Editing a nanobody against a GNAT family acetyltransferase

The starting design was a nanobody that sat against its target, a GNAT family acetyltransferase from Peptostreptococcaceae, almost entirely through its third binding loop, CDR3. All structures and effects on binding here were computed, not measured, with each outcome judged by how a structure prediction model scored the interface.

Target sequence: MLIRNVKESDFEEIYSFVKTAFETAKNSTGNEREFVSEIRNKDTYIPECEFVAEKDGKIIGHVILSKLDIETDDGEVFHGVRVEQIVVAEDERDNRLGGMLICNACMMAAELGYPGAFVVGYPEYFGKFGFIETAEYDIENVSGIDDKLVLACPTCTGGFRGIKGKVNL

Starting nanobody: QLQLVESGGGLVQAGGSMRLSCAASGSISTYGTGWHRQAPGKQRELVAAISVVRIKYDDSVKGRFTISRDNTKNTVYLQMNSLKVEDTAVYYCARIVRLANGPFYYWGQGTQVTVSS

Folding the sequences together gives this model.
């Protein structure tokens, strides 16, 4: 199994993978693959933080991140990232593959100078990778989404040190 | 917490019309919103959904039902025309939050629609 950055030659396989993964979810809206394309077309897209997992020449996992700026209470800007979407093949859905994808993306985010990551997601899943409610880092959730679903994790030791602000995801 | 309140259900004769309303707490204009229904003894099924980019209808209601949204009131409507007895069900409003690892649904309490022949 290999985790690597996405290249343009992967795009069609990623679209098929995402479509298939959400077809088994029964509650799919049918546009989840278009969402990936929308993220890539925004100026907040971080190509260095888009990864796939490969097994036997096939994509079995995908993660895509974007830039997320937060205005802190002192009027400065915290330059973080958002985990926009993570998809793992059904027969590979354990905590290791999802965690490896997130870990690789967050390590790259840290190297690029983004000290914190945010996600809207299930706490029982993302909690295993160190994501906790943003309020634990003095970051108020103003997203209109239940606090338990709006989560943050530093990408490096002390990544949220000294900040206080609001996040709208 | 996001809260959803349905209203507008009741008894109507076949061929009639009815409008359901779903009021949401807070301003969540970027979420998908939809109507589902559950007839006695059946599973809950999608009727109509509206998002920023598209509207989707179940084939059984196309041309008869119209979903719409008023973002200033945080309210979604379902206009139901040419009602049939088989449209009898509890209708639930749902908001769909896009999570990084899948959709999350907020459900309302439901409103009964009964279509008499």
């Amino acid at each position: 199994m290999l985790i690597r950055n996405v290249k343009e030659s992967d795009f069609e396989e990623i679209y098929s993978f995402v479509k298939t993964a959400f077809e088994t979810a029964k509650n799919s809206t049918g546009n989840e693959r278009e969402f990936v394309s929308e993220i890539r077309n925004k100026d907040t897209y971080i190509p260095e933080c888009e990864f796939v997992a490969e097994k036997d020449g096939k994509i079995i996992g995908h993660v895509i991140l974007s830039k997320l700026d937060i205005e802190t209470d002192d009027g400065e800007v915290f330059h973080g990232v958002r985990v926009e979407q993570i998809v793992v093949a059904e027969d590979e859905r354990d905590n290791r593959l999802g965690g490896m994808l997130i870990c690789n993306a967050c390590m790259m985010a840290a190297e690029l100078g983004y000290p914190g990551a945010f996600v809207v997601g299930y706490p029982e899943y993302f909690g295993k990778f160190g994501f906790i409610e943003t309020a634990e880092y003095d970051i108020e959730n103003v997203s209109g989404i239940d606090d338990k679903l709006v989560l943050a994790c530093p990408t490096c030791t002390g990544g949220f040190r000294g900040i206080k602000g609001k996040v709208n995801l | 917490q996001l809260q959803l309140v349905e209203s507008g259900g009741g008894l109507v004769q076949a061929g009639g019309s009815m409008r359901l309303s779903c009021a949401a707490s807070g301003s969540i204009s970027t979420y998908g919103t939809g109507w589902h229904r559950q007839a006695p003894g059946k599973q809950r099924e999608l009727v109509a959904a509206i998002s920023v980019v598209r509207i989707k209808y179940d084939d059984s209601v196309k041309g008869r039902f119209t979903i719409s949204r008023d973002n200033t009131k945080n309210t979604v409507y379902l206009q139901m025309n040419s009602l049939k007895v088989e449209d009898t069900a509890v209708y639930y409003c749902a908001r769909i939050v896009r999570l990084a690892n899948g959709p999350f649904y907020y459900w309302g309490q439901g409103t009964q629609v009964t279509v008499s022949s």

Numbering is sequential along each chain and follows no antibody scheme. The binder's Ala100 made backbone-to-backbone hydrogen bonds with the target's strand residues Ile86 and Val120 and, with its neighbour Asn101, rested against target Phe126. Binder Leu99 lay along target Val120, Gly121 and Tyr122, while binder Phe104 touched target Tyr122 and Leu149. Around these, binder Tyr31 and Val97 met target Ile145, binder Arg98 met target Phe35, binder Pro103 and Tyr105 met target Asn27, and binder Tyr106 met target Asp146.

1. Y105K left predicted binding essentially unchanged and was not kept. The binder's tyrosine had leaned on Asn27, in a target loop, and hydrogen-bonded to its backbone. Lysine preserved the packing without the bond. Elsewhere, binder Tyr31 moved from target Ile145 to Asn31, binder Ile96 reached target Thr29, and binder Arg98 bonded to target Gln85, which may have offset the loss.

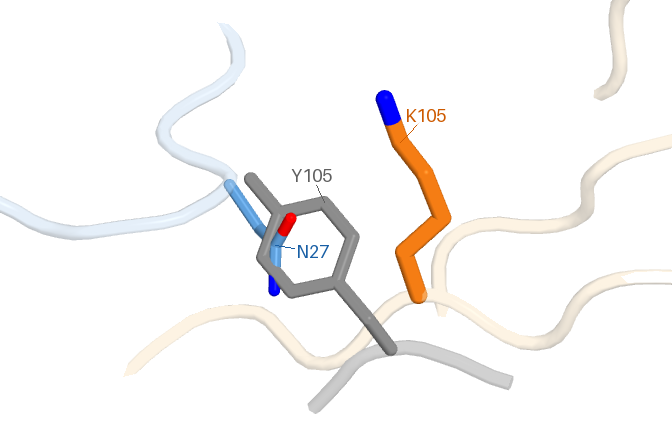
Y105K beside target Asn27, with the old side chain in gray, the new one in orange and the target in blue. Here and below, any dashes link polar atoms that lie close in one sampled model; the description keeps to bonds found in a majority of the models.

2. With V97F, the modelled interface deteriorated. The binder's valine had fitted against target Ile145, but the variant could not be placed reliably, so its contacts are unknown. An aromatic ring may be too bulky for this small hydrophobic contact. Valine stayed.

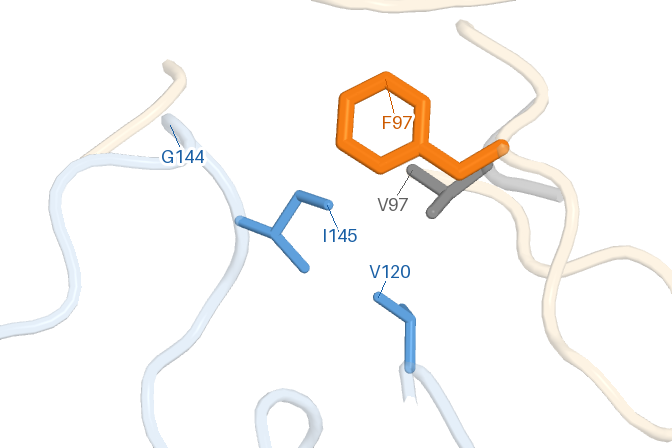
V97F with target Val120, Gly144 and Ile145.

3. R54S, in CDR2, made no appreciable difference to predicted binding and was set aside. Arginine had only grazed target Asn31, and serine found no consistent partner. In this pose the long, charged side chain apparently contributed little.

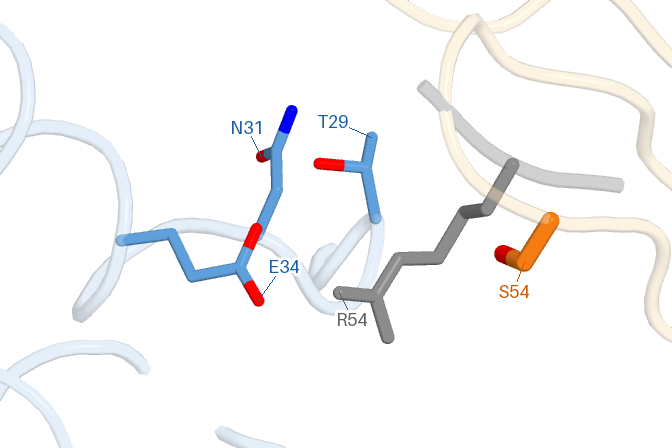
R54S near target Thr29, Asn31 and Glu34.

4. L99V scored about level with the starting design, which remained the best design so far. Valine covered the same target stretch as leucine, Val120 through Tyr122, suggesting that a somewhat shorter branched hydrocarbon serves this surface equally well.

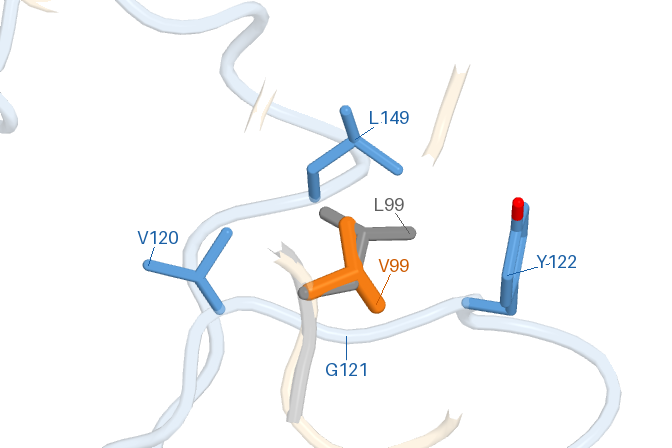
L99V alongside target Val120, Gly121, Tyr122 and Leu149.

5. Y105S reduced predicted binding and was dropped. It removed the ring and phenolic hydroxyl of the residue that had engaged target Asn27, and no dependable pose emerged. Since lysine had been tolerated here, the position probably needed a side chain long enough to lie against the target loop.

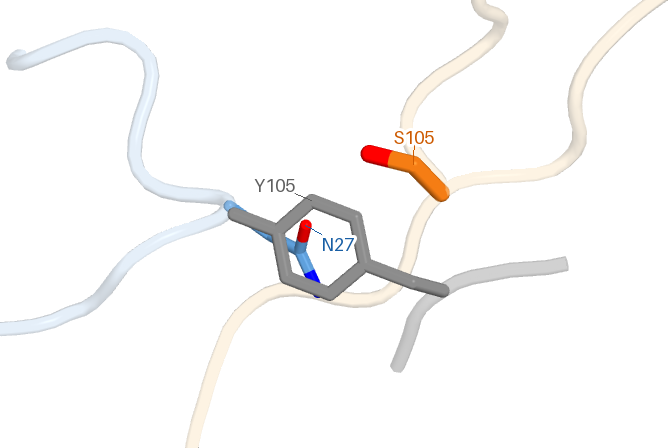
Y105S and target Asn27.

6. L99K/A100L/N101L was inferior by the score and was not retained. These binder positions had contacted target Ile86, Val120 through Tyr122, and Phe126, and the variant's placement was uncertain. Added charge or bulk could have disturbed the backbone pairing, but no single edit can be blamed.

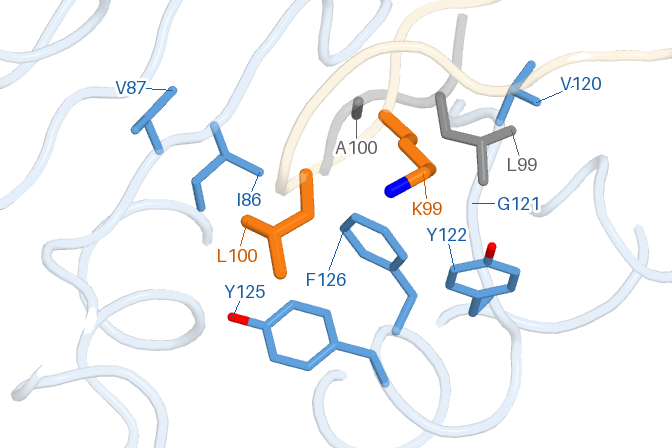
A100L and L99K among target Ile86, Val120, Tyr122 and Phe126.

7. P103L improved the modelled interface, giving a new best design so far. Proline had touched target Asn27 and bonded through its backbone to target Tyr122. Leucine instead settled against Phe22 on a target helix, and the pose shifted. Binder Arg98 also reached that ring, while binder Tyr31 left target Ile145 for Thr29 and Asn31. The gain may reflect both the hydrophobic contact and release from proline's backbone constraint.

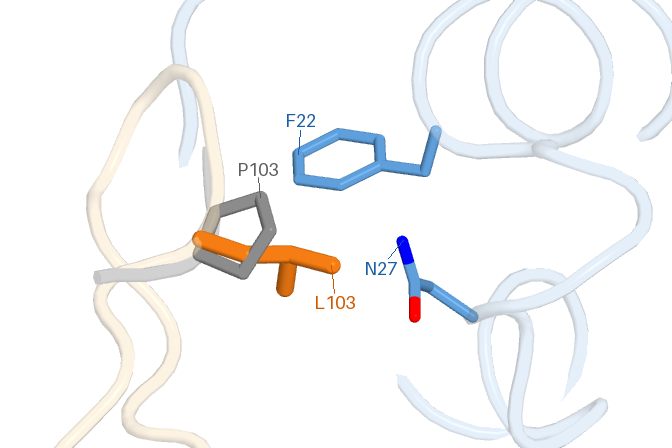
P103L with target Phe22 and Asn27.

8. Y106R, made on the Leu103 design, was expected to hurt and was discarded. Tyrosine had lain against target Asp146, hydrogen-bonding to its backbone and side chain, whereas arginine formed a salt bridge with it. Binder Tyr31 also returned to target Ile145, and binder Arg98 lost target Phe22. Charge pairing apparently did not make up for these changes.

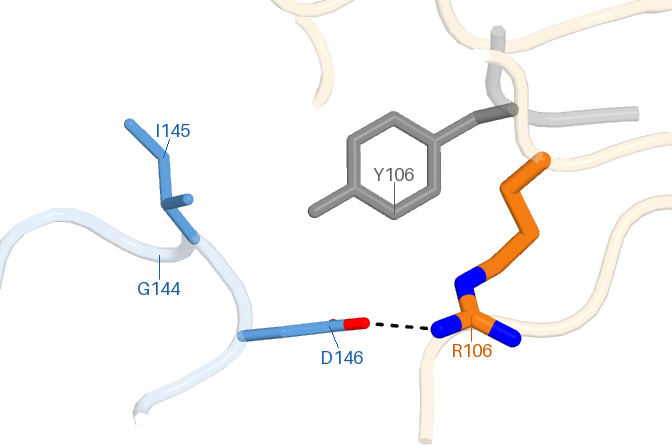
Y106R next to target Gly144, Ile145 and Asp146.

9. L99R gave what was expected to be a weaker binder, so leucine remained. Arginine still ran along target Val120 through Tyr122, and binder Tyr31 gained a contact with target Phe35, so the contacts do not explain the result. One possibility is the cost of partly burying a charge where leucine and valine had both served.

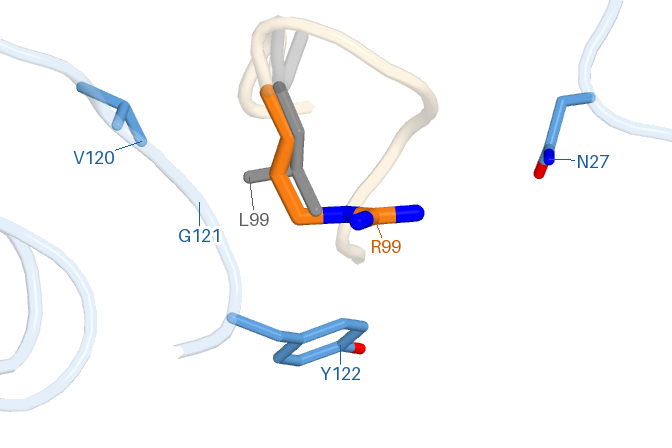
L99R with target Asn27, Val120, Gly121 and Tyr122.

10. With S51F, predicted binding improved, and the edit joined P103L in the best design so far. This CDR2 serine had hydrogen-bonded to target Asn31. Phenylalanine rested on Thr29 in the same target loop, while binder Tyr31 lost its contact with target Asn31. Covering the threonine with a broad nonpolar ring was plausibly worth more than a hydrogen bond that water could also supply.

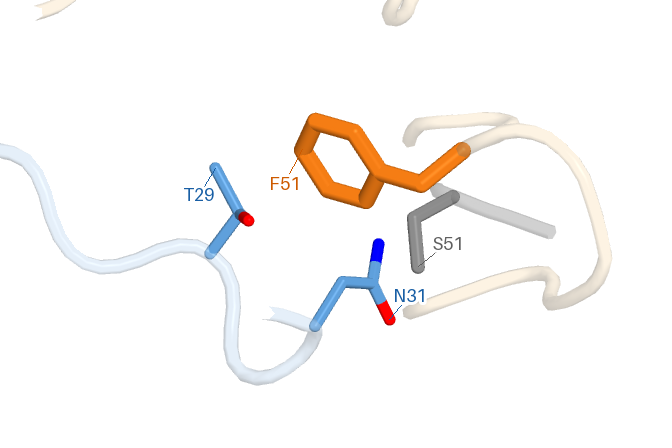
S51F beside target Thr29 and Asn31.

11. V53G/K56N/N101S was inferior by the score and was left behind. Binder Val53 had brushed target Glu38, but glycine made no lasting contact. Binder Asn56 turned lysine's faint contact with target Thr29 into a hydrogen bond to its backbone. Binder Ser101 scarcely reached target Ile86 and Phe126, against which asparagine had packed. Binder Arg54 also lost its bond to target Gly30, and binder Leu103 its contact with target Asn27. Looser packing may explain the decline, though the edits were not separated.

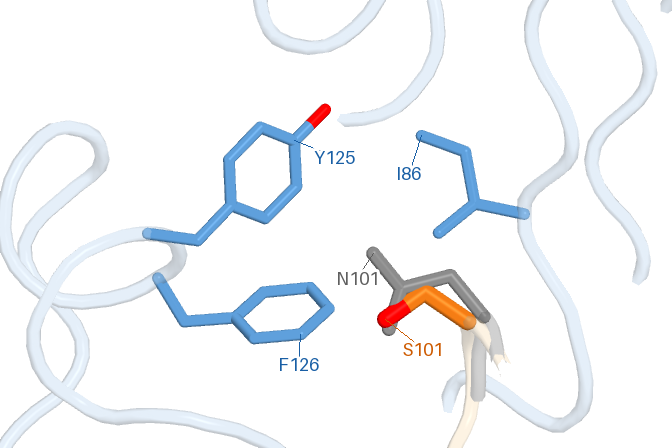
N101S with target Ile86, Tyr125 and Phe126.

12. Under R54S/K56N/N101S, the modelled interface deteriorated, and the set was not adopted. Binder position 54 exchanged a hydrogen bond to the target's Gly30 backbone for one to target Asn31, whose backbone also bonded to binder Tyr31. Binder Asn56 and Ser101 behaved as before, and binder Leu103 again left target Asn27. Suspicion falls on the shared K56N and N101S, without distinguishing them.

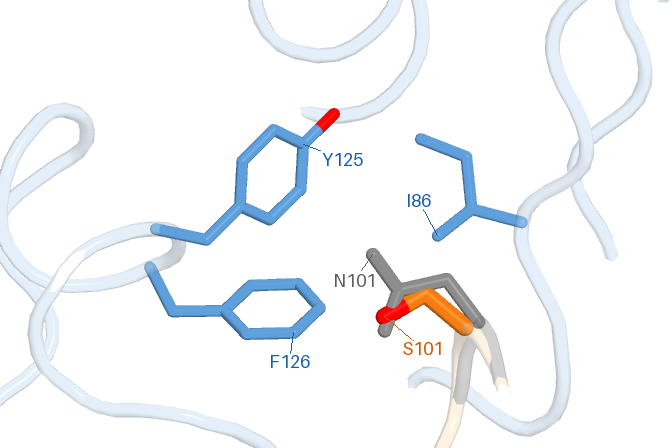
N101S in this variant, near target Ile86, Tyr125 and Phe126.

13. N101F lowered predicted binding, so asparagine was retained. Phenylalanine kept the contact with target Ile86 and reached target Phe22, Val87 and Arg93, but gave up target Phe126. A compact residue seated against Ile86 and Phe126 may suit this site better than a large one that extends elsewhere.

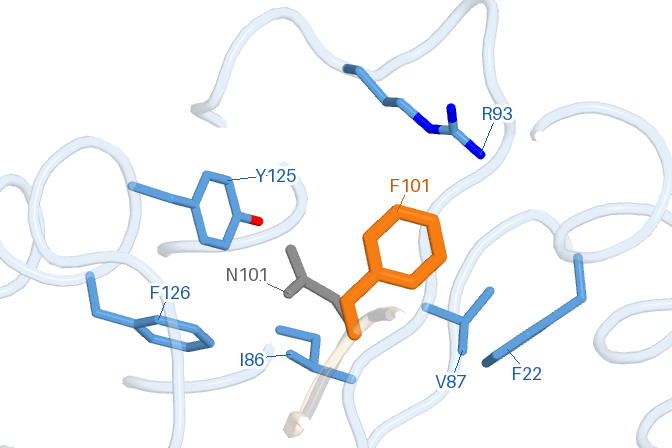
N101F among target Phe22, Ile86, Val87, Arg93 and Phe126.

14. F51N was expected to be a much weaker binder and was rejected. Asparagine only skimmed target Thr29 and Asn31. Binder Tyr31 lost its packing and hydrogen bond with target Thr29, and binder Tyr105 replaced Leu103 against target Asn27. With serine also inferior to phenylalanine, this loop appears to prefer a large nonpolar partner to a small polar one at binder position 51.

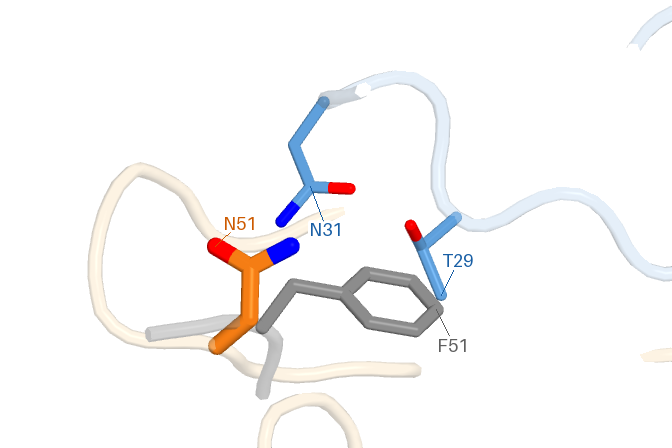
F51N next to target Thr29 and Asn31.

15. A100R/L103Y/Y106L sharply reduced predicted binding and was not carried forward. The edits altered the binder's contact points with target Ile86 and Val120, Asn27, and Asp146, respectively, and the variant had no trustworthy placement. Arginine might crowd the paired backbones, and leucine lacks tyrosine's hydrogen-bonding hydroxyl, but the individual effects are unknown.

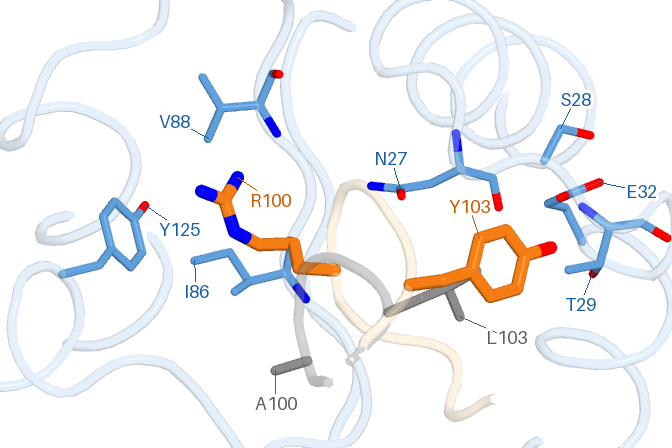
A100R and L103Y laid onto the earlier design's pose, with target Asn27, Thr29, Glu32, Ile86 and Tyr125.

16. G102T was expected to hurt, and glycine stayed. This CDR3 glycine had lightly touched target Phe22 and Asn27. Threonine pressed against target Tyr122, and binder Tyr31 regained target Asn31. These added contacts do not account for the decline. The binder's loop may need a backbone shape that glycine adopts more easily than a branched residue.

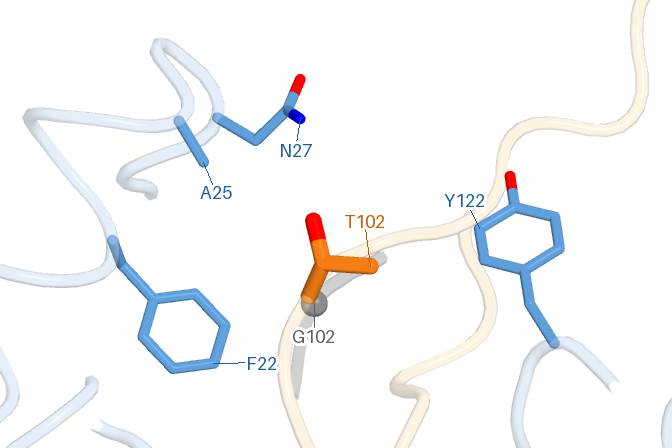
G102T with target Phe22, Ala25, Asn27 and Tyr122.

17. S29K/V52S/R54S was superior by the score and became the best design so far. In CDR1, Lys29 lay against target Leu169, which serine had hardly reached, and bonded to the backbone of target Asn168. In CDR2, Ser52 replaced valine's glancing contact with target Glu38 by a hydrogen bond, a natural pairing of hydroxyl and carboxylate. Binder Val53 also packed against that glutamate and bonded to it through its own backbone. Binder Ser54 bonded to target Asn31, while binder Lys56 took over arginine's bond to the target's Gly30 backbone. This polar network apparently outweighed the loss of binder Tyr31's contacts with target Thr29 and of binder Tyr106's packing against target Asp146. The credit belongs to the combination.

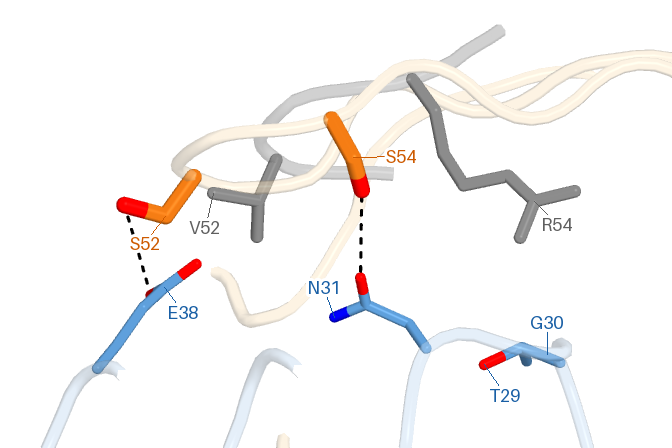
R54S and V52S with target Thr29, Gly30, Asn31 and Glu38.

18. With A100K, the modelled interface deteriorated greatly, and the edit was discarded. Alanine had nestled against target Gln85 and Phe126 while its backbone paired with target Ile86 and Val120. The lysine variant could not be positioned with confidence. Such a close approach probably leaves little room for a long side chain, consistent with the variants carrying leucine or arginine here.

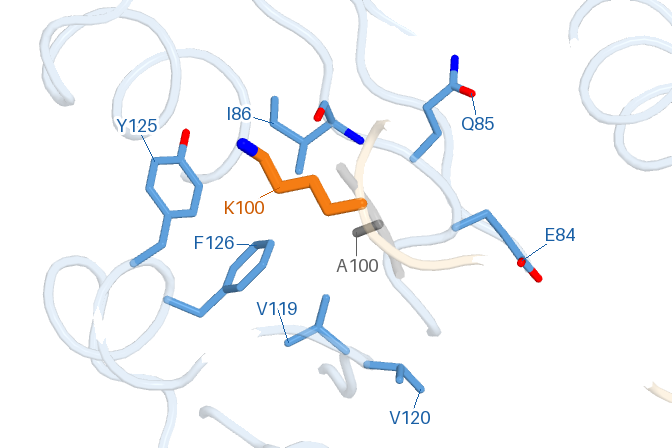
A100K laid onto the earlier design's pose, with target Glu84, Gln85, Ile86, Val120 and Phe126.

The overall best design was variant 17, carrying S29K/S51F/V52S/R54S/P103L relative to the start. It was expected to be a far stronger binder than the starting design, and its interface was modelled with confidence.

Final nanobody: QLQLVESGGGLVQAGGSMRLSCAASGSIKTYGTGWHRQAPGKQRELVAAIFSVSIKYDDSVKGRFTISRDNTKNTVYLQMNSLKVEDTAVYYCARIVRLANGLFYYWGQGTQVTVSS

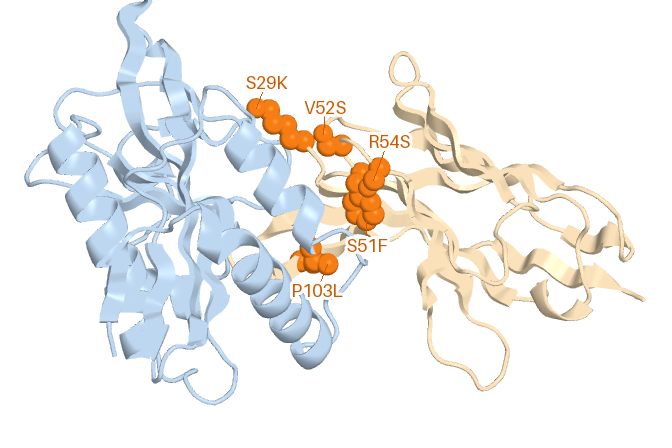
The whole final complex, with the target in pale blue, the binder in pale orange and side chains that differ from the start as orange spheres.

For this target, the predictions favor a CDR3 whose backbone pairs with target Ile86 and Val120, with a small Ala100, a compact Asn101 and a flexible Gly102. Around that core they favor nonpolar binder residues: Val97 against target Ile145, leucine or valine at 99, and Leu103 against target Phe22 and Asn27. Binder Tyr106 is preferred for hydrogen bonding to target Asp146. Binder Arg98, against target Phe22, Phe35 and Gln85, and binder Phe104, against target Tyr122 and Leu149, also form part of the modelled interface, though neither was edited.

Beyond CDR3, the predictions favor an aromatic Phe51 over target Thr29 and Asn31. They also favor, as a set, binder serines at 52 and 54 facing target Glu38 and Asn31 and a binder lysine at 29 reaching the target's C-terminus. In the binder, they disfavor bulk at 97 and 100 through 102, arginine at 99 or 106, and small polar side chains at 51 or 105.